Fitting an antibody to a DUF3263 protein

How can an antibody grip a surface where long, positively charged arginines lie beside small nonpolar patches? That is the problem posed by this site, part helix and part loop, on a DUF3263 domain-containing protein from an unclassified Microbacterium. All structures and outcomes here are computed predictions, unverified by experiment.

Target sequence: MSPVSLLAFESRYPAHTPAKVQAIERELRVSAVRYYQLLNRAACSDEGVVADPITARRVRERPPQATRRHVCTSVCHSAHRFV

Starting antibody Fv: VH: DVQLQESGPSLVKPSQTLSLTCSVTGDSVASTGWSWIRKFPGNRLEYMGYVDDEGDTDYNPSLKSRISITRDTSKNQYYLDLNSVTTEDTATYYCANLDFDYWGQGTLVTVSA VL: DIVLTQSPATLSVTPGNSVSLSCRASQSVEAMLHWYQQKSHESPRLLIKFASIRESGIPSRFSGSGSGTDFTLSINSVETEDFGMYFCQQISAFPTTFGGGTKLEIK

Structure prediction before any mutation:
Amino acid sequence: MSPVSLLAFESRYPAHTPAKVQAIERELRVSAVRYYQLLNRAACSDEGVVADPITARRVRERPPQATRRHVCTSVCHSAHRFV
Amino acid sequence: DVQLQESGPSLVKPSQTLSLTCSVTGDSVASTGWSWIRKFPGNRLEYMGYVDDEGDTDYNPSLKSRISITRDTSKNQYYLDLNSVTTEDTATYYCANLDFDYWGQGTLVTVSA
Amino acid sequence: DIVLTQSPATLSVTPGNSVSLSCRASQSVEAMLHWYQQKSHESPRLLIKFASIRESGIPSRFSGSGSGTDFTLSINSVETEDFGMYFCQQISAFPTTFGGGTKLEIK
Repeated sequence: MSPVSLLAFESRYPAHTPAKVQAIERELRVSAVRYYQLLNRAACSDEGVVADPITARRVRERPPQATRRHVCTSVCHSAHRFV
Repeated sequence: DVQLQESGPSLVKPSQTLSLTCSVTGDSVASTGWSWIRKFPGNRLEYMGYVDDEGDTDYNPSLKSRISITRDTSKNQYYLDLNSVTTEDTATYYCANLDFDYWGQGTLVTVSA
Repeated sequence: DIVLTQSPATLSVTPGNSVSLSCRASQSVEAMLHWYQQKSHESPRLLIKFASIRESGIPSRFSGSGSGTDFTLSINSVETEDFGMYFCQQISAFPTTFGGGTKLEIK
């Protein structure tokens, strides 16, 4: 599942509700835990930040998830990207 | 059908390393992430940490640098090592997936001199 | 860490009656809360995920409600097999944490 698709889904379902969990499982066919792991990686990725910088930033600024640390140390802060 | 089974010693002496194995059937250890949880006497549950599908780990700060979770994808197993145990580490240890819908049966580990 | 406070600590109920178990979080966990049953000598059994979604195979007499900081597990018409410990768990923040439990006694 691509970073673009994950961020697009998050943009349509920004609130963490039971309805969102059911939509994730039905439409994306992954568990909600797996979705959030992939979403956190997408929000830190070059592809994701370029495609949807607003949604990616919102995801990065939320508190850490229970099964994933909020860490965007290597990709989002590359000196090559900002020079 | 996913099944998890804990194995390892039931008795460990203080200051030693507690080492447990979780054997997974019905899914690949590499396809998703896996956790260790323990339940103390008195029914208090504590999350210990996980290893994810990329092999990355995160640990409860309460265990500081005493904990290590590793995996062996060729054996379809993942492991808990807890260093420098004390009697306060006496608990039932469970393996579980990251969705918490599959748990092992649990194994009681007693730390006693 | 997010603290989950469960009440009451012990609840005695006659089979056929209904009960509600409370879980209160020290900060908002939105809907990121699970409920478990644990009987003696068994592993935890996931009952309700994400506050209100009943896990497959769980009887419809179990239901969950709430969001934010206040959550309730309801058991309609308690059966004798329902006695045991009930735990809530937040999955909103690392480390995931559990409540202290409610013991349901059949009397």

Numbering runs sequentially along each chain. Antibody residues are marked heavy or light, and unmarked residues belong to the target. Each variant is made from, and compared with, the baseline, meaning the best design so far.

Variant 1. What does heavy D53N do in CDR-H2? Result: it ranks far lower. The aspartate forms salt bridges with R34 and R41, whereas the variant has no reliable placement on the target. Asparagine is nearly the same shape but neutral, which suggests that the charge matters.

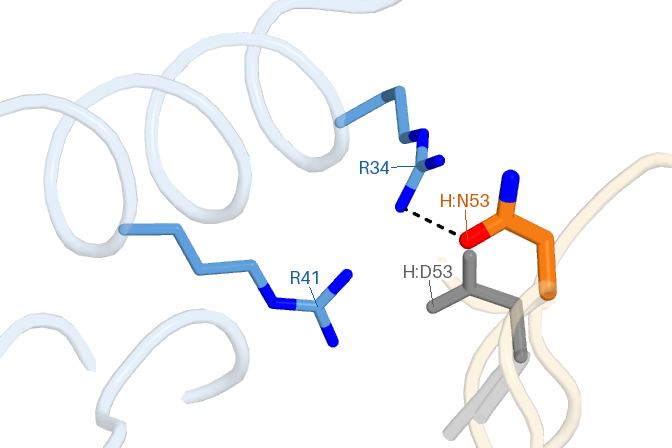
Heavy D53N with target R34 and R41, showing the old side chain in gray, the new in orange and the target in blue. Here and below, any dashes link polar atoms that lie close in one sampled model; only those that persist from model to model count as bonds in the text.

Variant 2. How does light A31Y, in CDR-L1, compare? Result: it ranks higher and becomes the baseline. Alanine touches P18, while tyrosine lies against T17 as well. Aromatic rings sit well against proline, and the larger side chain probably covers more of this patch.

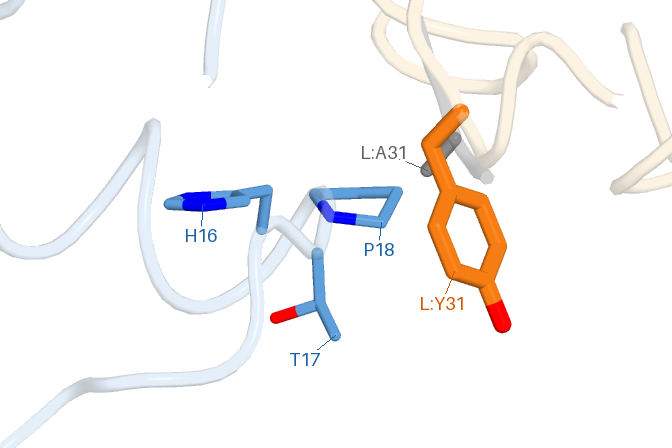
Light A31Y beside target H16, T17 and P18.

Variant 3. What happens with heavy D53L? Result: the design ranks far lower. Leucine rests against Q37 but cannot pair with R34 or R41, and heavy D52 and E54 each give up an interaction with R41. New contacts elsewhere, at T67 and H16, apparently cannot make up for the disrupted charge network.

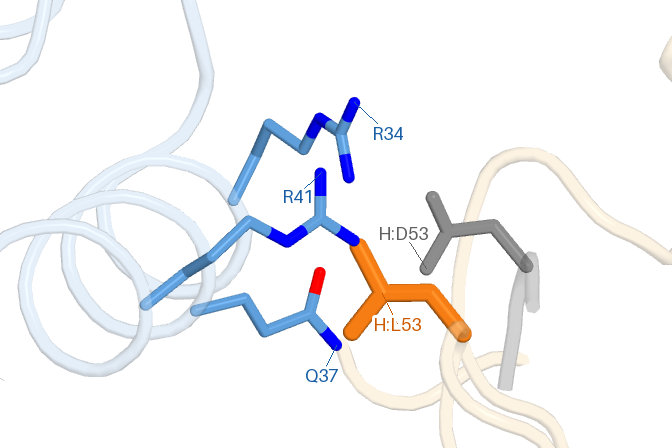
Heavy D53L with target R34, Q37 and R41.

Variant 4. How does heavy E54F, next door, fare? Result: it ranks about the same, and the baseline stands. Phenylalanine trades the glutamate's salt bridge with R41 for nonpolar contact with L38 and R41. Heavy D52 and D53 also lose their bridges to R41, but heavy D56 forms one and heavy D52 hydrogen-bonds to Q37. The gains and losses may cancel.

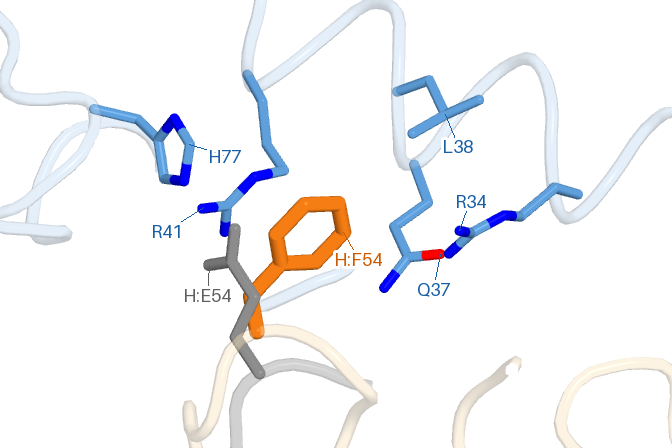
Heavy E54F among target R34, Q37, L38, R41 and H77.

Variant 5. What follows from light I91R in CDR-L3? Result: this variant ranks higher and is carried forward. Isoleucine only grazes Q65 and A66 in the baseline. Arginine lies along V33 and Q65, and its backbone hydrogen-bonds to that of A66. Elsewhere, light F50 reaches V33 and heavy Y59 makes a backbone hydrogen bond to R69. With no salt bridge involved, arginine's reach is the likely advantage.

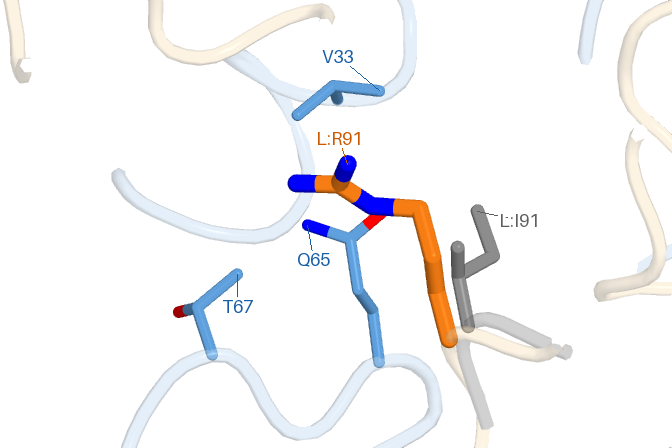
Light I91R with target V33, Q65 and T67.

Variant 6. Where does light Y31S leave the design? Result: it ranks far lower. Serine still meets P18 but loses T17. The backbone hydrogen bond between light S92 and A66 also goes, although heavy Y47 gains a bond to the T67 backbone. A small polar group seems a poor substitute for the ring's broad surface.

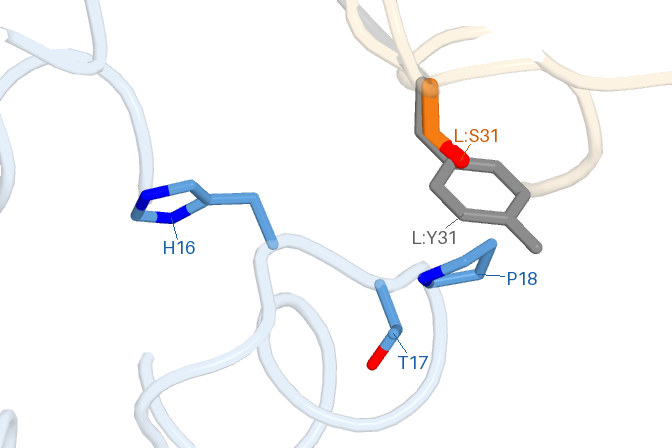
Light Y31S beside target H16, T17 and P18.

Variant 7. What is the effect of heavy L98D in CDR-H3? Result: the ranking is essentially unchanged, so leucine stays. Leucine sits against V33 and R34, while aspartate merely brushes V33 and Q37 and forms no salt bridge. The contacts do not explain why this costs so little.

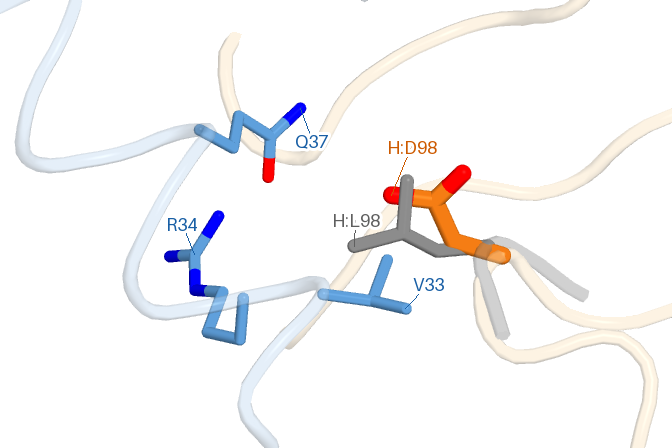
Heavy L98D near target V33, R34 and Q37.

Variant 8. How do the CDR-H2 changes heavy D53Y/D58S/Y59W fare together? Result: they rank far lower. In the baseline, heavy D53 pairs with R34 and R41, heavy D58 touches R68 and bonds to the R69 backbone, and heavy Y59 also bonds to R69. The variant cannot be placed with confidence. Losing heavy D53 could be enough, but the changes are not separated here.

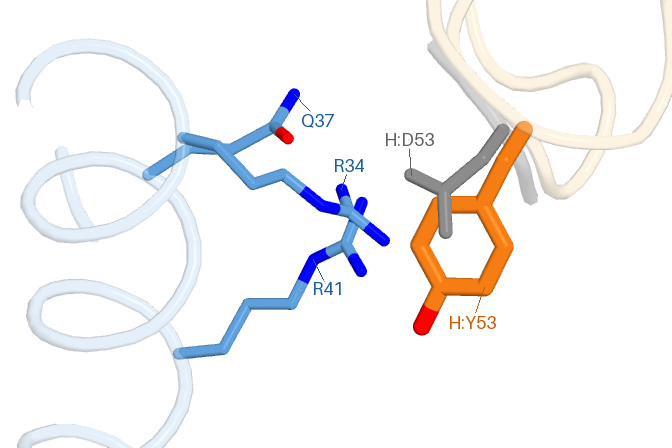
Heavy D53Y overlaid on the baseline pose, with target R34, Q37 and R41.

Variant 9. What does light F94L do in CDR-L3? Result: it ranks lower. Phenylalanine lies across T67, R68 and R69, whereas leucine makes no lasting contact. The pose shifts, heavy D52 loses its salt bridge with R68, and heavy D58 lets go of R68 and R69. A flat ring may be what steadies this target loop.

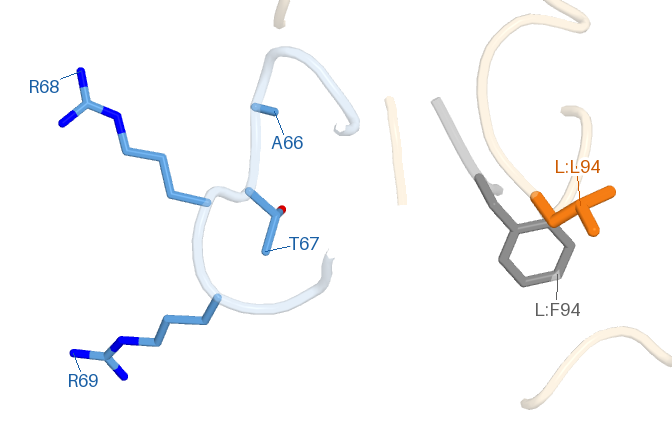
Light F94L with target A66, T67, R68 and R69.

Variant 10. What about heavy D101K combined with light Y31A/R91I? Result: the combination ranks far lower. Heavy position 101, in CDR-H3, has no stable target contact before or after. Light A31 still touches T17 and P18, but light I91 loses V33 and Q65, keeping only the backbone bond to A66. Heavy D58 and L98 slip from R68 and R34, respectively. Undoing the earlier gains probably contributes, though each change's share is unknown.

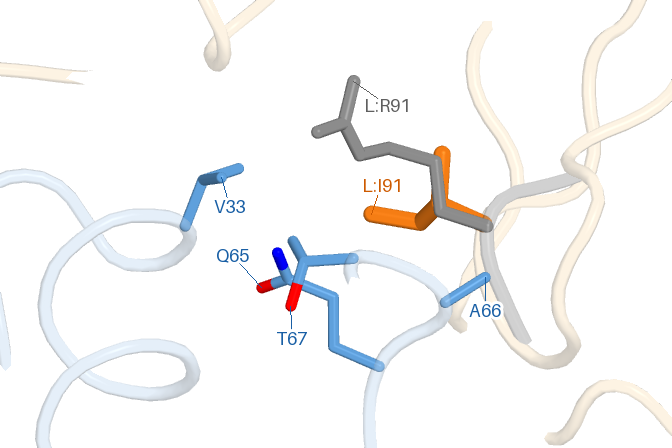
Light R91I with target V33, Q65, A66 and T67.

Variant 11. How does heavy E54M compare? Result: it ranks level with the baseline, which is retained. Methionine keeps the glutamate's contact with R41 but not its salt bridge. As with phenylalanine, a sizeable uncharged side chain seems sufficient here.

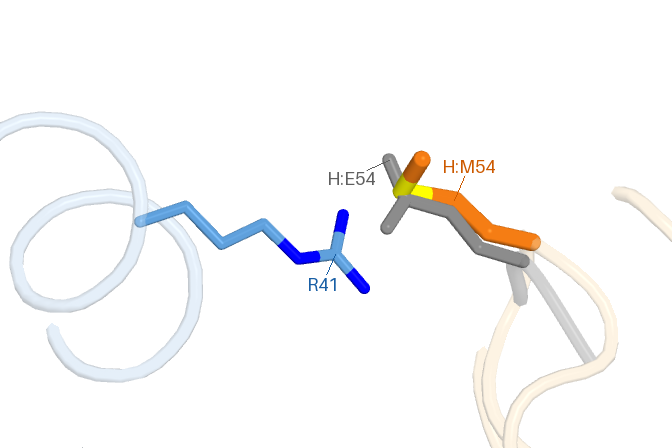
Heavy E54M beside target R41.

Variant 12. What comes of heavy G33E/Y50F/T57S, spanning CDR-H1 and CDR-H2? Result: the variant ranks higher, and all three changes enter the baseline. Heavy E33 hydrogen-bonds to Q37, where glycine made no lasting contact. Heavy F50 settles against R68, where tyrosine only skimmed Q37 and R68. Heavy S57, like threonine, hardly reaches R68. Heavy P61 gains contact with R69, while the backbone bonds from heavy Y59 to R69 and light R91 to A66 disappear. The new polar bond and closer ring contact are plausible causes, but neither is tested alone.

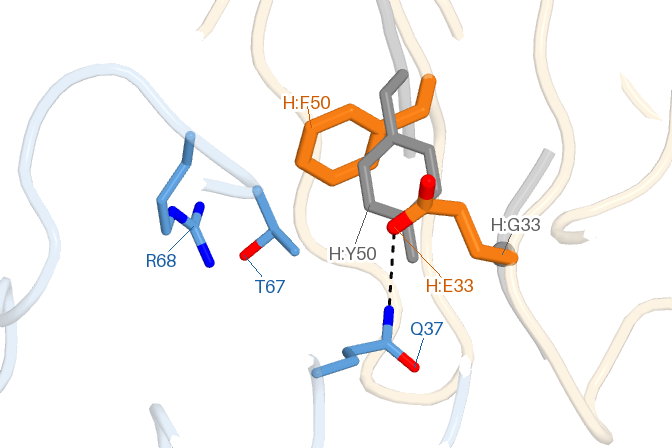
Heavy Y50F and G33E with target Q37, T67 and R68.

Variant 13. What happens with heavy D56Y in CDR-H2? Result: the design ranks lower. Aspartate has only a glancing contact with R68, and tyrosine meets H77 instead. Heavy D52 loses its bridge to R68, and heavy D58 loses hold of R68 and R69. Added bulk or lost charge may unsettle these neighbours.

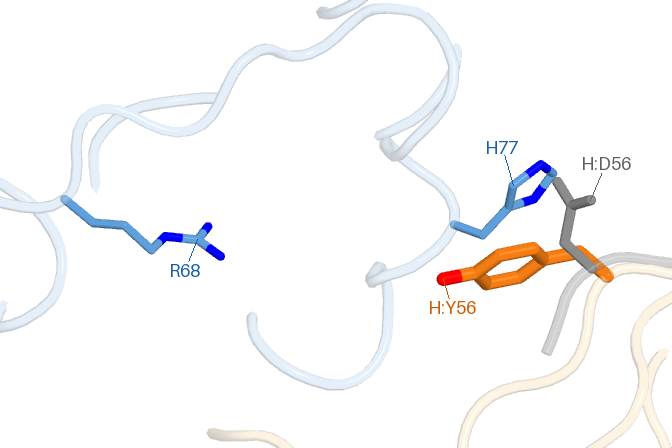
Heavy D56Y with target R68 and H77.

Variant 14. How does heavy D53K fare? Result: it ranks far lower. The salt bridges with R34 and R41 vanish, and the antibody adopts a different pose, with lysine hydrogen-bonded to the L28 backbone. The arginines would be expected to repel lysine, and every replacement tried here removes the negative charge they appear to need.

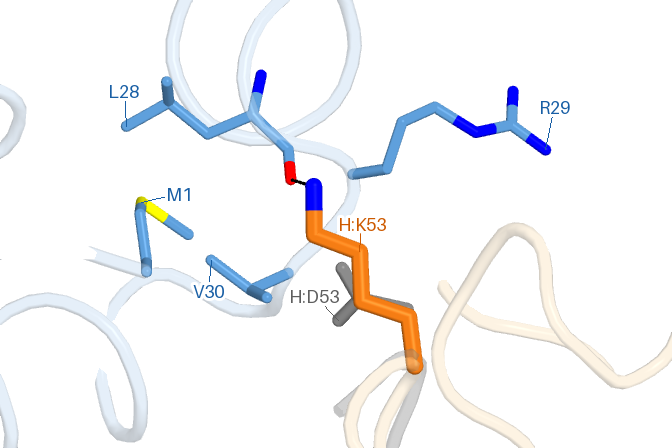
Heavy D53K with target M1, L28, R29 and V30, the baseline overlaid on the variant's pose.

Variant 15. What does heavy F50D do together with light K49R/F94Y? Result: the ranking barely moves, and none of the changes is kept. Heavy D50 replaces ring contact with a salt bridge to R68, and heavy D56 gains a backbone hydrogen bond to R68. Light R49 preserves the bridge to E25, and light Y94, like phenylalanine, spans A66 to R69. Each change seems to keep an existing partner engaged, though opposing effects could be hidden.

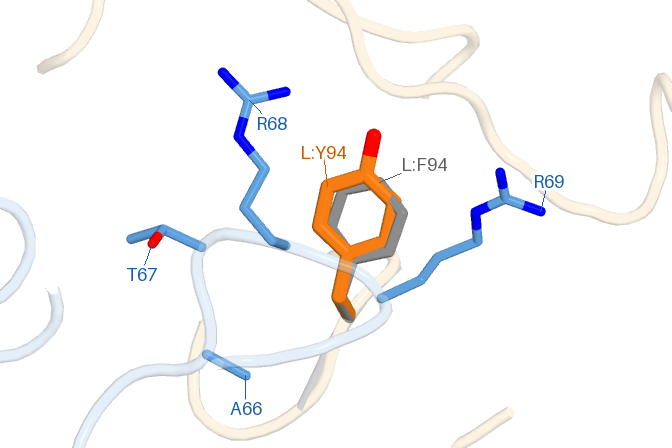
Light F94Y with target A66, T67, R68 and R69.

Variant 16. What does light R91I do by itself? Result: it ranks lower. Arginine touches V33 and Q65, while isoleucine retains only Q65. This supports the inference that reaching V33 is part of arginine's value.

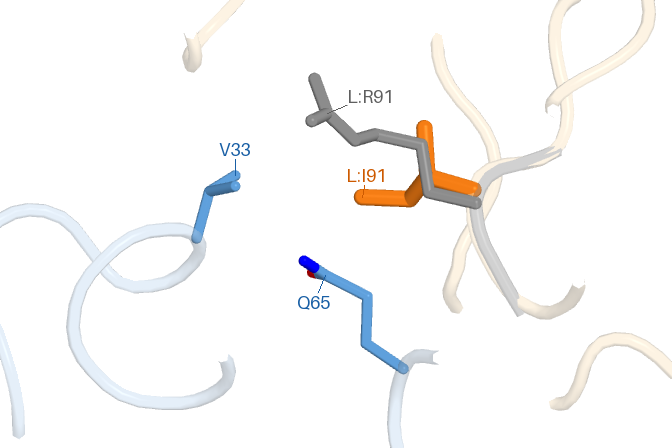
Light R91I with target V33 and Q65.

Variant 17. How does the framework change light K49R fare alone? Result: it ranks about the same, and lysine stays. Either side chain forms a salt bridge with E25, so positive charge seems to matter more than its exact shape.

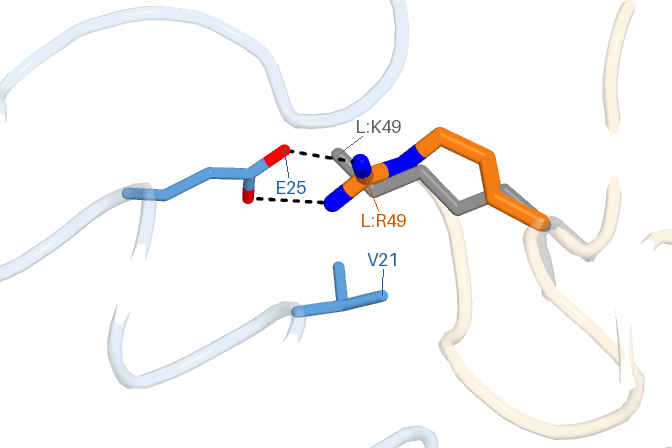
Light K49R near target V21 and E25.

The best design overall is variant 12, carrying heavy G33E/Y50F/T57S and light A31Y/I91R. It ranks far higher than the start, and its interface is predicted with confidence.

Final sequence: VH: DVQLQESGPSLVKPSQTLSLTCSVTGDSVASTEWSWIRKFPGNRLEYMGFVDDEGDSDYNPSLKSRISITRDTSKNQYYLDLNSVTTEDTATYYCANLDFDYWGQGTLVTVSA VL: DIVLTQSPATLSVTPGNSVSLSCRASQSVEYMLHWYQQKSHESPRLLIKFASIRESGIPSRFSGSGSGTDFTLSINSVETEDFGMYFCQQRSAFPTTFGGGTKLEIK

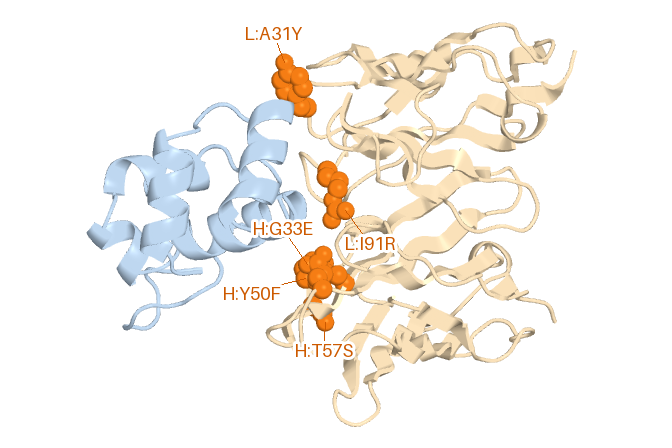
The final complex, with the target in pale blue, the antibody in pale orange and side chains that differ from the start as orange spheres.

What does this target want? Above all, the predictions favor aspartate at heavy 53, facing R34 and R41, with heavy D52 bridging R41 and R68 alongside it. They favor aromatic rings at light 31, over T17 and P18, and at light 94, along A66 to R69. Light 91 does best with a long arginine reaching V33 and Q65. Heavy E33, F50 and S57 are favored as a set, engaging Q37 and R68, and either lysine or arginine serves at light 49 opposite E25. Heavy 54 and 98 tolerate the replacements tried.

The predictions argue against neutral or positive residues at heavy 53, small ones at light 31, isoleucine at light 91, leucine at light 94 and tyrosine at heavy 56. The last two both cost the heavy chain contacts with R68 and R69, which appear worth protecting.